The target is a LytTR family transcriptional regulator from Cytophagales, possibly just one domain of it. Its site is a patch of strands and adjoining loops, where aromatic and aliphatic side chains lie beside polar ones. The binder is a nanobody, numbered sequentially along its chain.

Target sequence: MNPLLPLSNHTSPRTNQVATIRVNDPLYGWRTRSIHELVMIRGAKGYSWLHWRDGSRHIMAYTLKHYELQLPNAAYIRIHQNCLVNRAFVQKVQLTHKGPMLHLSSGEKVAVSRRRWVSVKRALNPNPWTGVVEDHVPSASFAASDLD

Starting nanobody: QVQLQESGGGLVQAGGSLRLSCAASGRTFSILSMGWFRQAPGKEREFVATIFLEEGIAYYTDSVKGRFTISRDNAKNTVYLQMNSLKPDDTAVYYCAAITDLGGNMRRESRYDYWGQGTQVTVSS

This is the structural model for those sequences.
Amino acid sequence: MNPLLPLSNHTSPRTNQVATIRVNDPLYGWRTRSIHELVMIRGAKGYSWLHWRDGSRHIMAYTLKHYELQLPNAAYIRIHQNCLVNRAFVQKVQLTHKGPMLHLSSGEKVAVSRRRWVSVKRALNPNPWTGVVEDHVPSASFAASDLD
Amino acid sequence: QVQLQESGGGLVQAGGSLRLSCAASGRTFSILSMGWFRQAPGKEREFVATIFLEEGIAYYTDSVKGRFTISRDNAKNTVYLQMNSLKPDDTAVYYCAAITDLGGNMRRESRYDYWGQGTQVTVSS
């Protein structure tokens, strides 16, 4: 089963961006889920954990890179070598002594690698040319927190 | 090869608690998930719960949610099933089972590569 199939395509798509993912639910078998409900993907050796808005989690025998290549680049951001996040679920950024931490609307908190922080800031800030990160911005924006 | 050994079964009053253990030995590094099935008299063996050992993520059949908790101790290669608020309907032989690769429906017996011998749980009224 190819978990990355477009909803409108009856054949095996080879290069299309996807709107849905087929997942193998451990209890209910194969299901089709909208990528708009996908909060984040955590990679492990040889497989990935997909985290959904409803709190469910699915393990898939595909790498994080596999999903990164199939999912829309504008919506899904690689924040760590083993983590890909849907930007729509990022509530705020907390700066900590261990580096930046994203707070997701699911309640999950995820670290951003220092190597990727500049690119992640750019992807999350819709106007990078101002060079200014606002102190507080409505829901889809970031507020930096002081380290302890 | 993987060997699974259950323990902790017994007789308990309705409303009581019991903790089952399943110790794995052999090629335990290959185990992705361990879990429990049960078979009541005259019924088919049914899925109860499973836990992915590395991530600690667990899944439960609906009838045990909120009453049963599966956990693991990776240092001992052991999983536990804490069974609270036991009901006579929970009476069954409980089997430990393990999966070493991904695929298939985890509710299905045929998905599991290794099985224990079973331990009896009897809940009296």

Nothing here has been tested in an assay: all structures and effects on binding are computed predictions.

At the start, the nanobody's CDR2 covers target Trp49, Arg57 and Ile59 and reaches the Pro26–Leu27 loop. CDR3 also meets that loop and, with CDR1, touches target Tyr47. Every mutation is in the nanobody, and each candidate is compared with the working design, the best so far.

## Candidate 1

With Ile57→Leu/Tyr59→Ile, predicted affinity decreases sharply, and no reliable pose emerges. Binder Ile57 lies against target Trp49 and Arg57, while Tyr59 touches target Pro26, Leu27 and Trp49 and hydrogen-bonds to the Arg57 backbone. Isoleucine cannot make that bond, though either mutation could be responsible.

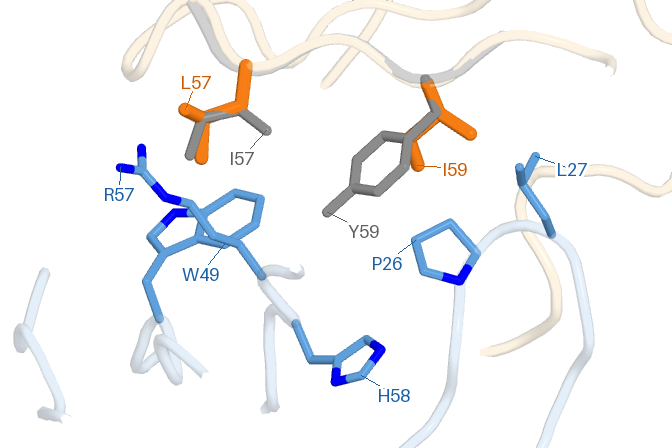
Ile57→Leu/Tyr59→Ile overlaid on the earlier pose near target Pro26, Leu27, Trp49 and Arg57, with old side chains gray, new ones orange and target residues blue. Only one of the repeated predictions is pictured each time, with dashes for its possible hydrogen bonds; the text follows the consensus of the predictions, so the two can differ.

## Candidate 2

Glu54→Ser/Ile57→Val increases predicted affinity and becomes the working design. Binder Glu54 only grazes target Tyr47, whereas serine hydrogen-bonds to target Trp49. Valine keeps isoleucine's contacts. Binder Glu55 exchanges its hydrogen bond to Trp49 for one to target His51 and a salt bridge with target Arg57. This rearranged polar network plausibly explains the gain.

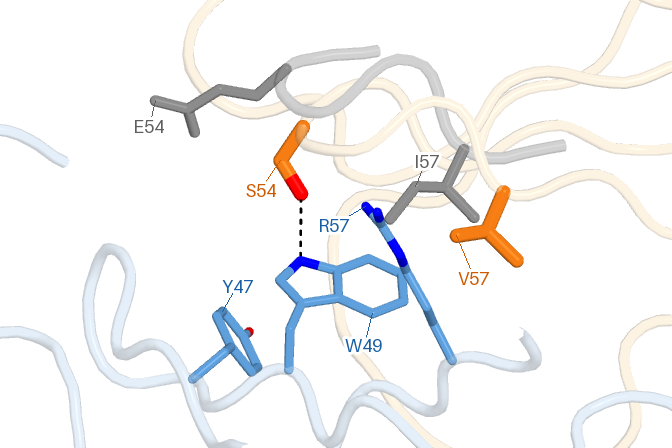
Glu54→Ser/Ile57→Val beside target Tyr47, Trp49 and Arg57.

## Candidate 3

Thr100→Arg/Leu102→Val leaves predicted affinity about level and is not kept. Binder Thr100 scarcely reaches target Tyr47, and arginine finds no stable partner. Valine, like leucine, covers target Tyr47, Ile59, Met60 and Ala61, so this largely nonpolar patch seems to accept either.

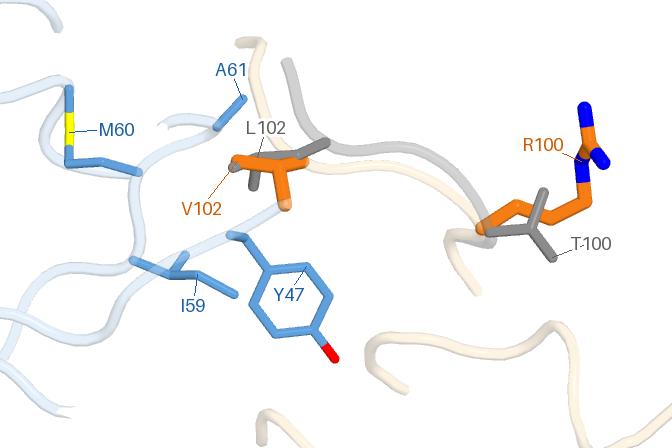
Thr100→Arg/Leu102→Val near target Tyr47, Ile59, Met60 and Ala61.

## Candidate 4

Predicted affinity decreases steeply for Val57→Asn/Arg107→Tyr, which has no dependable pose. Asparagine makes the binder's nonpolar contact with target Trp49 polar. Binder Arg107 rests on target Leu27 and hydrogen-bonds to its backbone, an arrangement a rigid tyrosine may not reproduce.

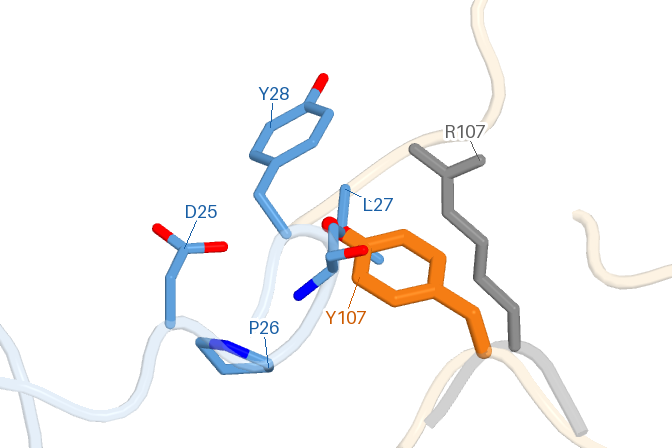
Arg107→Tyr overlaid on the earlier pose near target Pro26, Leu27 and Tyr28.

## Candidate 5

Phe52→Tyr/Tyr59→Ser brings a large decrease in predicted affinity, with no trustworthy pose. Binder Phe52 sits against target Pro26, Trp49 and Ile59, where an added hydroxyl may be awkward. Serine at binder 59 is probably too short to replace tyrosine's packing and backbone hydrogen bond.

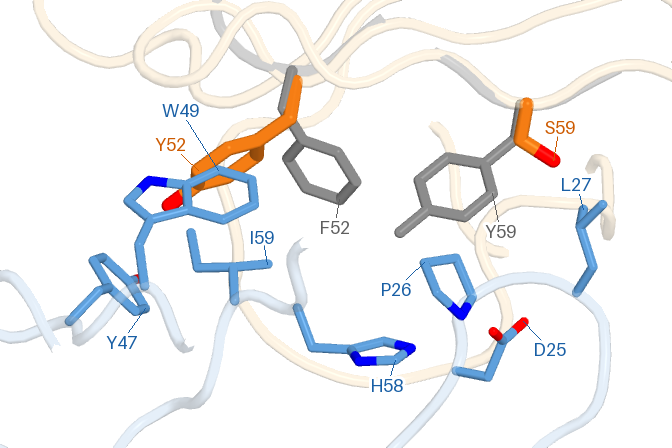
Phe52→Tyr/Tyr59→Ser overlaid on the earlier pose near target Pro26, Leu27, Trp49 and Ile59.

## Candidate 6

For Phe52→Asp/Val57→Leu, predicted affinity decreases greatly and the pose is unresolved. Both binder positions normally cover target Trp49. Aspartate replaces a ring with a charge that is costly to bury, a likely cause, although leucine's different branching may contribute.

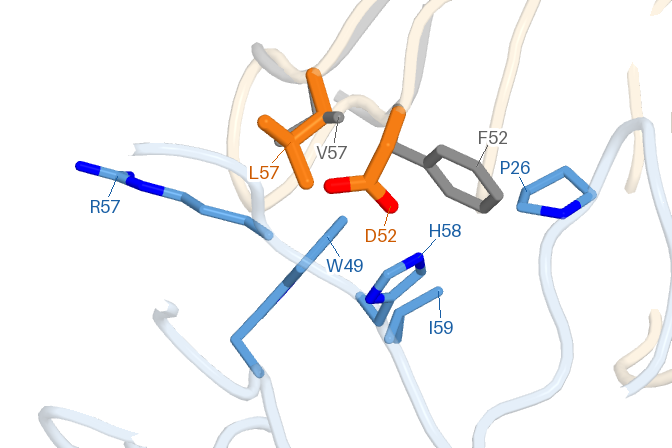
Phe52→Asp/Val57→Leu overlaid on the earlier pose near target Trp49, Arg57 and Ile59.

## Candidate 7

Tyr59→Ser/Leu102→Asp decreases predicted affinity sharply, leaving no credible pose. The binder loses its ring against target Pro26 and Leu27, and brings a carboxylate to the patch around target Ile59 and Ala61. Either could plausibly disrupt the interface.

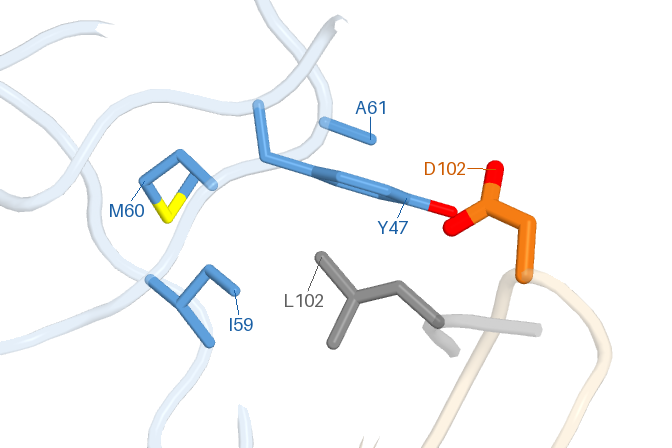
Leu102→Asp overlaid on the earlier pose near target Tyr47, Ile59, Met60 and Ala61.

## Candidate 8

Predicted affinity increases with Leu32→Met/Leu102→Val, and both are carried forward. Methionine keeps leucine's contact with target Tyr47, valine covers the same patch as before, and binder Phe52 loses touch with target Pro26. These contacts do not explain the gain. Valine's neutral showing in candidate 3 hints at methionine, but neither mutation is tested alone.

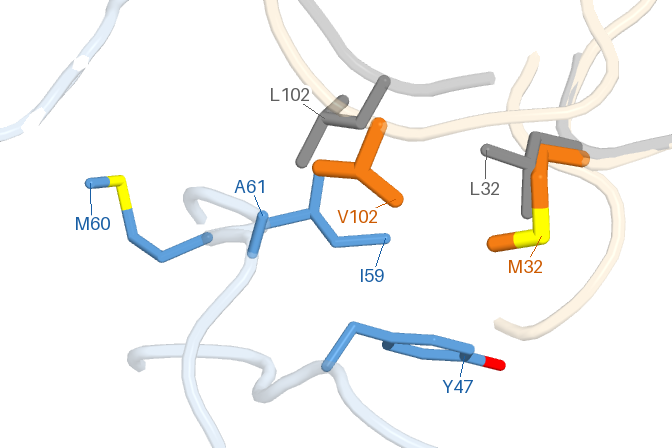
Leu32→Met/Leu102→Val beside target Tyr47, Ile59, Met60 and Ala61.

## Candidate 9

Under Glu55→Leu/Val102→Pro, predicted affinity decreases heavily, and no pose is convincing. Leucine cannot make glutamate's bonds to target His51 and Arg57. Proline is nonpolar, but its backbone constraint may distort CDR3 where valine meets target Tyr47 and Ile59.

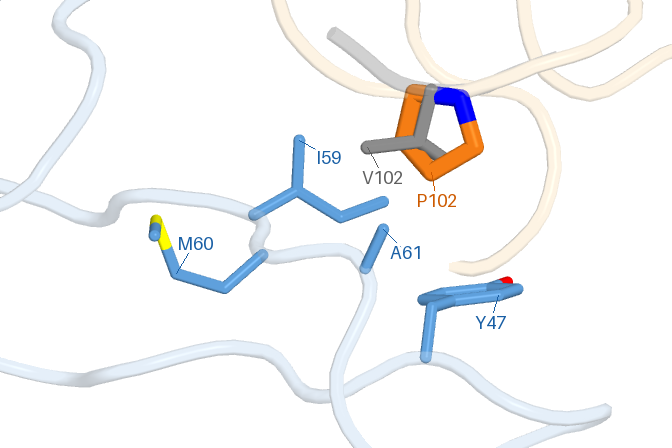
Val102→Pro near target Tyr47, Ile59, Met60 and Ala61.

## Candidate 10

A large decrease in predicted affinity follows Val102→Glu/Gly104→Ser. Of valine's target partners, glutamate retains only Ala61, and binder Glu55 loses its bonds to target His51 and Arg57. Serine, like glycine, merely brushes target Asn24 and Pro26. The charge at binder 102 is therefore the likelier cause.

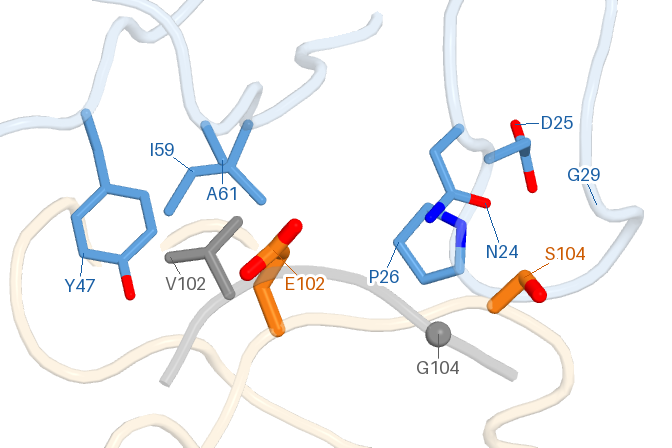
Val102→Glu/Gly104→Ser near target Asn24, Pro26, Tyr47, Ile59 and Ala61.

## Candidate 11

Phe52→Tyr/Glu55→Lys decreases predicted affinity severely, with no reliable pose. Lysine puts a positive charge where glutamate pairs with target Arg57, probably turning attraction into repulsion. Tyrosine's hydroxyl near target Trp49 and Ile59 may add to the cost.

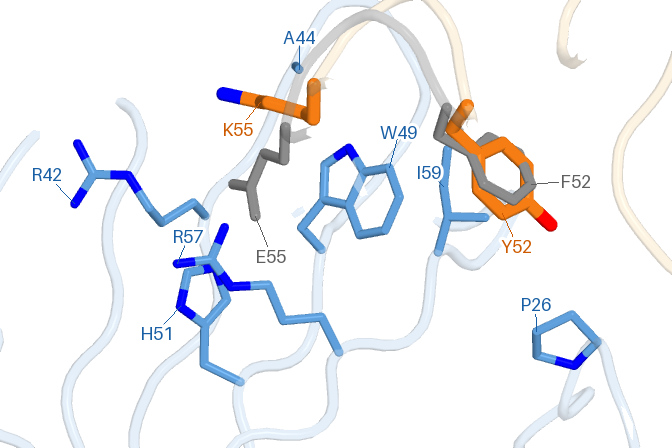
Phe52→Tyr/Glu55→Lys near target Trp49, His51, Arg57 and Ile59.

## Candidate 12

With Phe52→Val/Tyr59→Leu, predicted affinity decreases steeply and the pose becomes uncertain. The binder gives up its rings against target Trp49, Ile59 and the Pro26–Leu27 loop, along with the hydrogen bond to the target Arg57 backbone. Both replacements are nonpolar, so hydrophobicity alone appears insufficient.

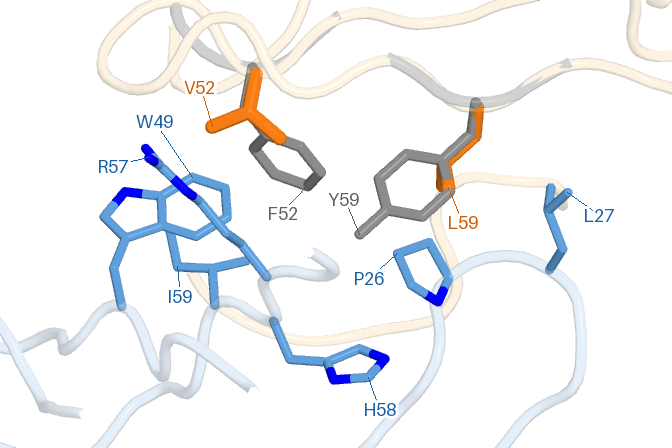
Phe52→Val/Tyr59→Leu overlaid on the earlier pose near target Pro26, Leu27, Trp49, Arg57 and Ile59.

## Candidate 13

Predicted affinity decreases greatly for Val57→Trp/Val102→Met, and no dependable pose is found. Both mutations enlarge a compact binder residue. Tryptophan may crowd target Trp49 and Arg57, while the longer methionine may fit poorly against target Tyr47 and Ile59.

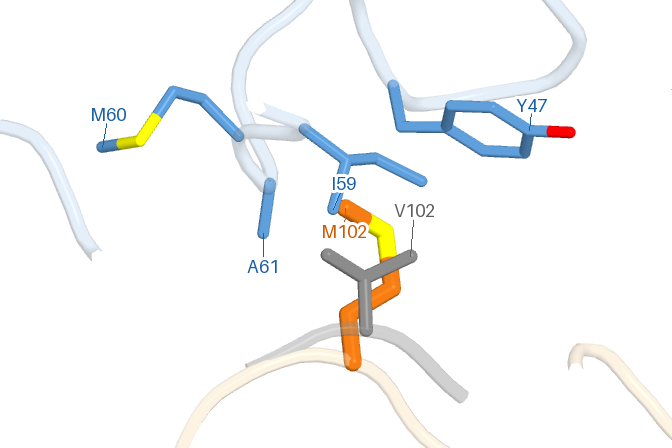
Val102→Met near target Tyr47, Ile59, Met60 and Ala61.

## Candidate 14

Met32→Lys/Phe52→Tyr produces a large decrease in predicted affinity. Lysine hardly reaches target Tyr47, on which methionine rests. Tyrosine preserves the contacts with target Trp49 and Ile59, but binder Ser54 and Glu55 lose their polar bonds. Either mutation might have shifted CDR2.

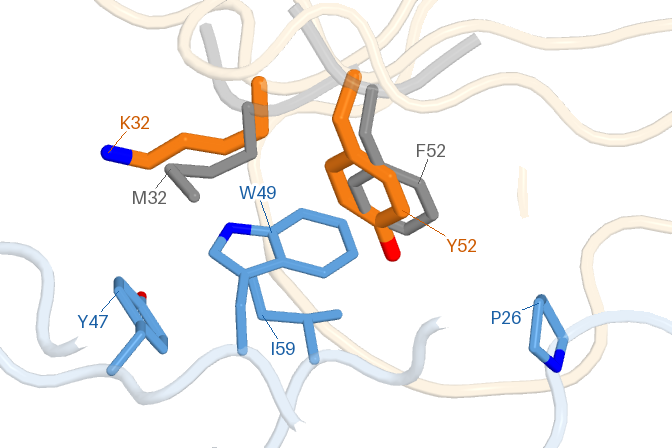
Met32→Lys/Phe52→Tyr beside target Pro26, Tyr47, Trp49 and Ile59.

## Candidate 15

For Tyr59→Phe/Val102→Leu, predicted affinity decreases sharply. Phenylalanine still touches target Pro26 and Leu27 but cannot hydrogen-bond to the target Arg57 backbone. Leucine keeps valine's partners except target Met60. Since earlier working designs carry Leu102, the missing hydroxyl is the stronger suspect.

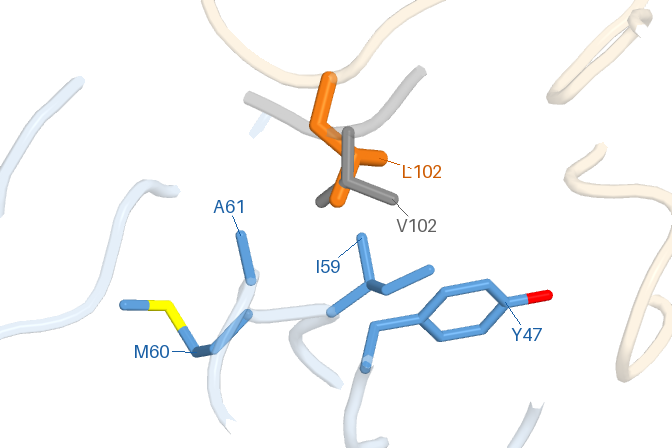
Val102→Leu beside target Tyr47, Ile59, Met60 and Ala61.

## Candidate 16

Asp101→Gly/Met106→Leu increases predicted affinity, giving a new working design. Leucine retains methionine's packing and backbone-to-backbone hydrogen bond with target Pro26, and adds contact with target Leu27. That extra nonpolar contact may help. Neither residue at binder 101 contacts the target steadily, but glycine could act through loop shape or charge removal.

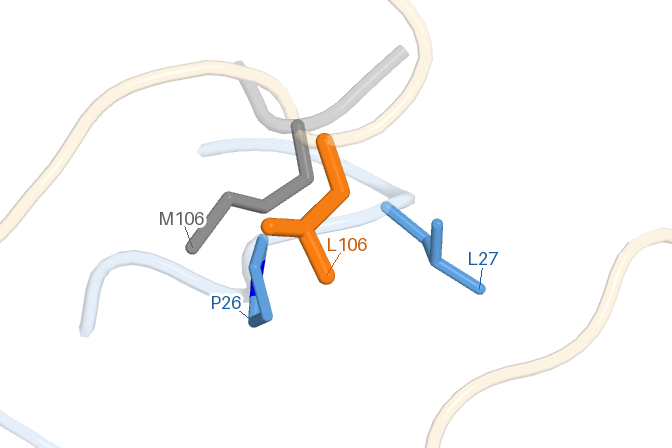
Met106→Leu beside target Pro26 and Leu27.

## Candidate 17

With Gly104→Ile/Arg107→His, predicted affinity decreases heavily, and no credible pose remains. Isoleucine adds bulk where glycine skims target Asn24 and Pro26. Histidine may be too short to keep arginine's hydrogen bond to the target Leu27 backbone.

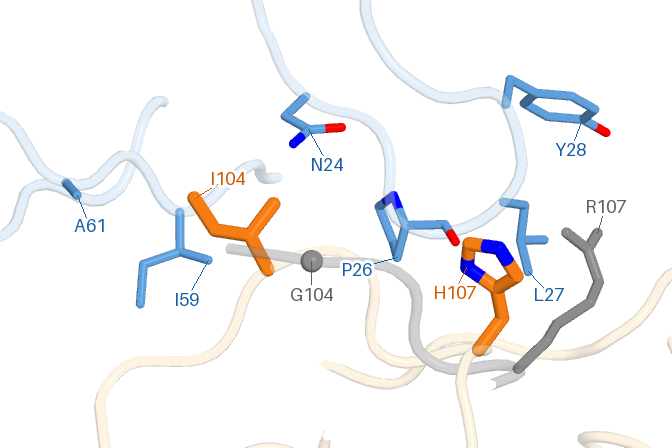
Gly104→Ile/Arg107→His overlaid on the earlier pose near target Asn24, Pro26, Leu27 and Tyr28.

## The resulting design

The best design overall is candidate 16, carrying Leu32→Met/Glu54→Ser/Ile57→Val/Asp101→Gly/Leu102→Val/Met106→Leu. Its predicted affinity is far above the starting nanobody's, and its interface is modelled with confidence.

Final sequence: QVQLQESGGGLVQAGGSLRLSCAASGRTFSIMSMGWFRQAPGKEREFVATIFLSEGVAYYTDSVKGRFTISRDNAKNTVYLQMNSLKPDDTAVYYCAAITGVGGNLRRESRYDYWGQGTQVTVSS

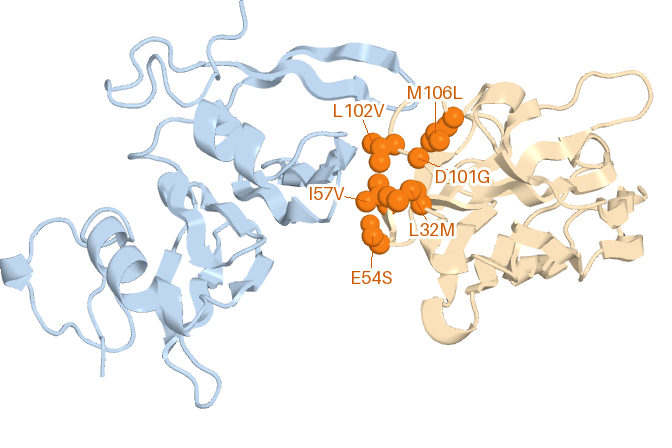
The final complex, with the target pale blue, the binder pale orange and side chains that differ from the start as orange spheres.

## What the target wants

The predictions favor nonpolar packing supported by specific polar bonds. Target Trp49 is best covered by binder Phe52 and a compact Val57, with Ser54 supplying a hydrogen bond. Beside them, acidic Glu55 engages target His51 and Arg57. The patch of target Tyr47, Ile59, Met60 and Ala61 suits valine or leucine at binder 102, with Met32 also against Tyr47.

The target's Pro26–Leu27 loop takes packing from binder Tyr59, Leu106, Arg107 and framework Phe47. Bonds to the target backbone also appear important: binder Tyr59 to Arg57, Leu106 to Pro26, and Arg107 to Leu27.

Because mutations come in pairs, individual blame remains an inference. Still, the predictions argue against charge at binder 32, 52 or 102, losing the acid at 55, bulk at 57 or 104, and replacing Phe52, Tyr59 or Arg107, even with similar side chains.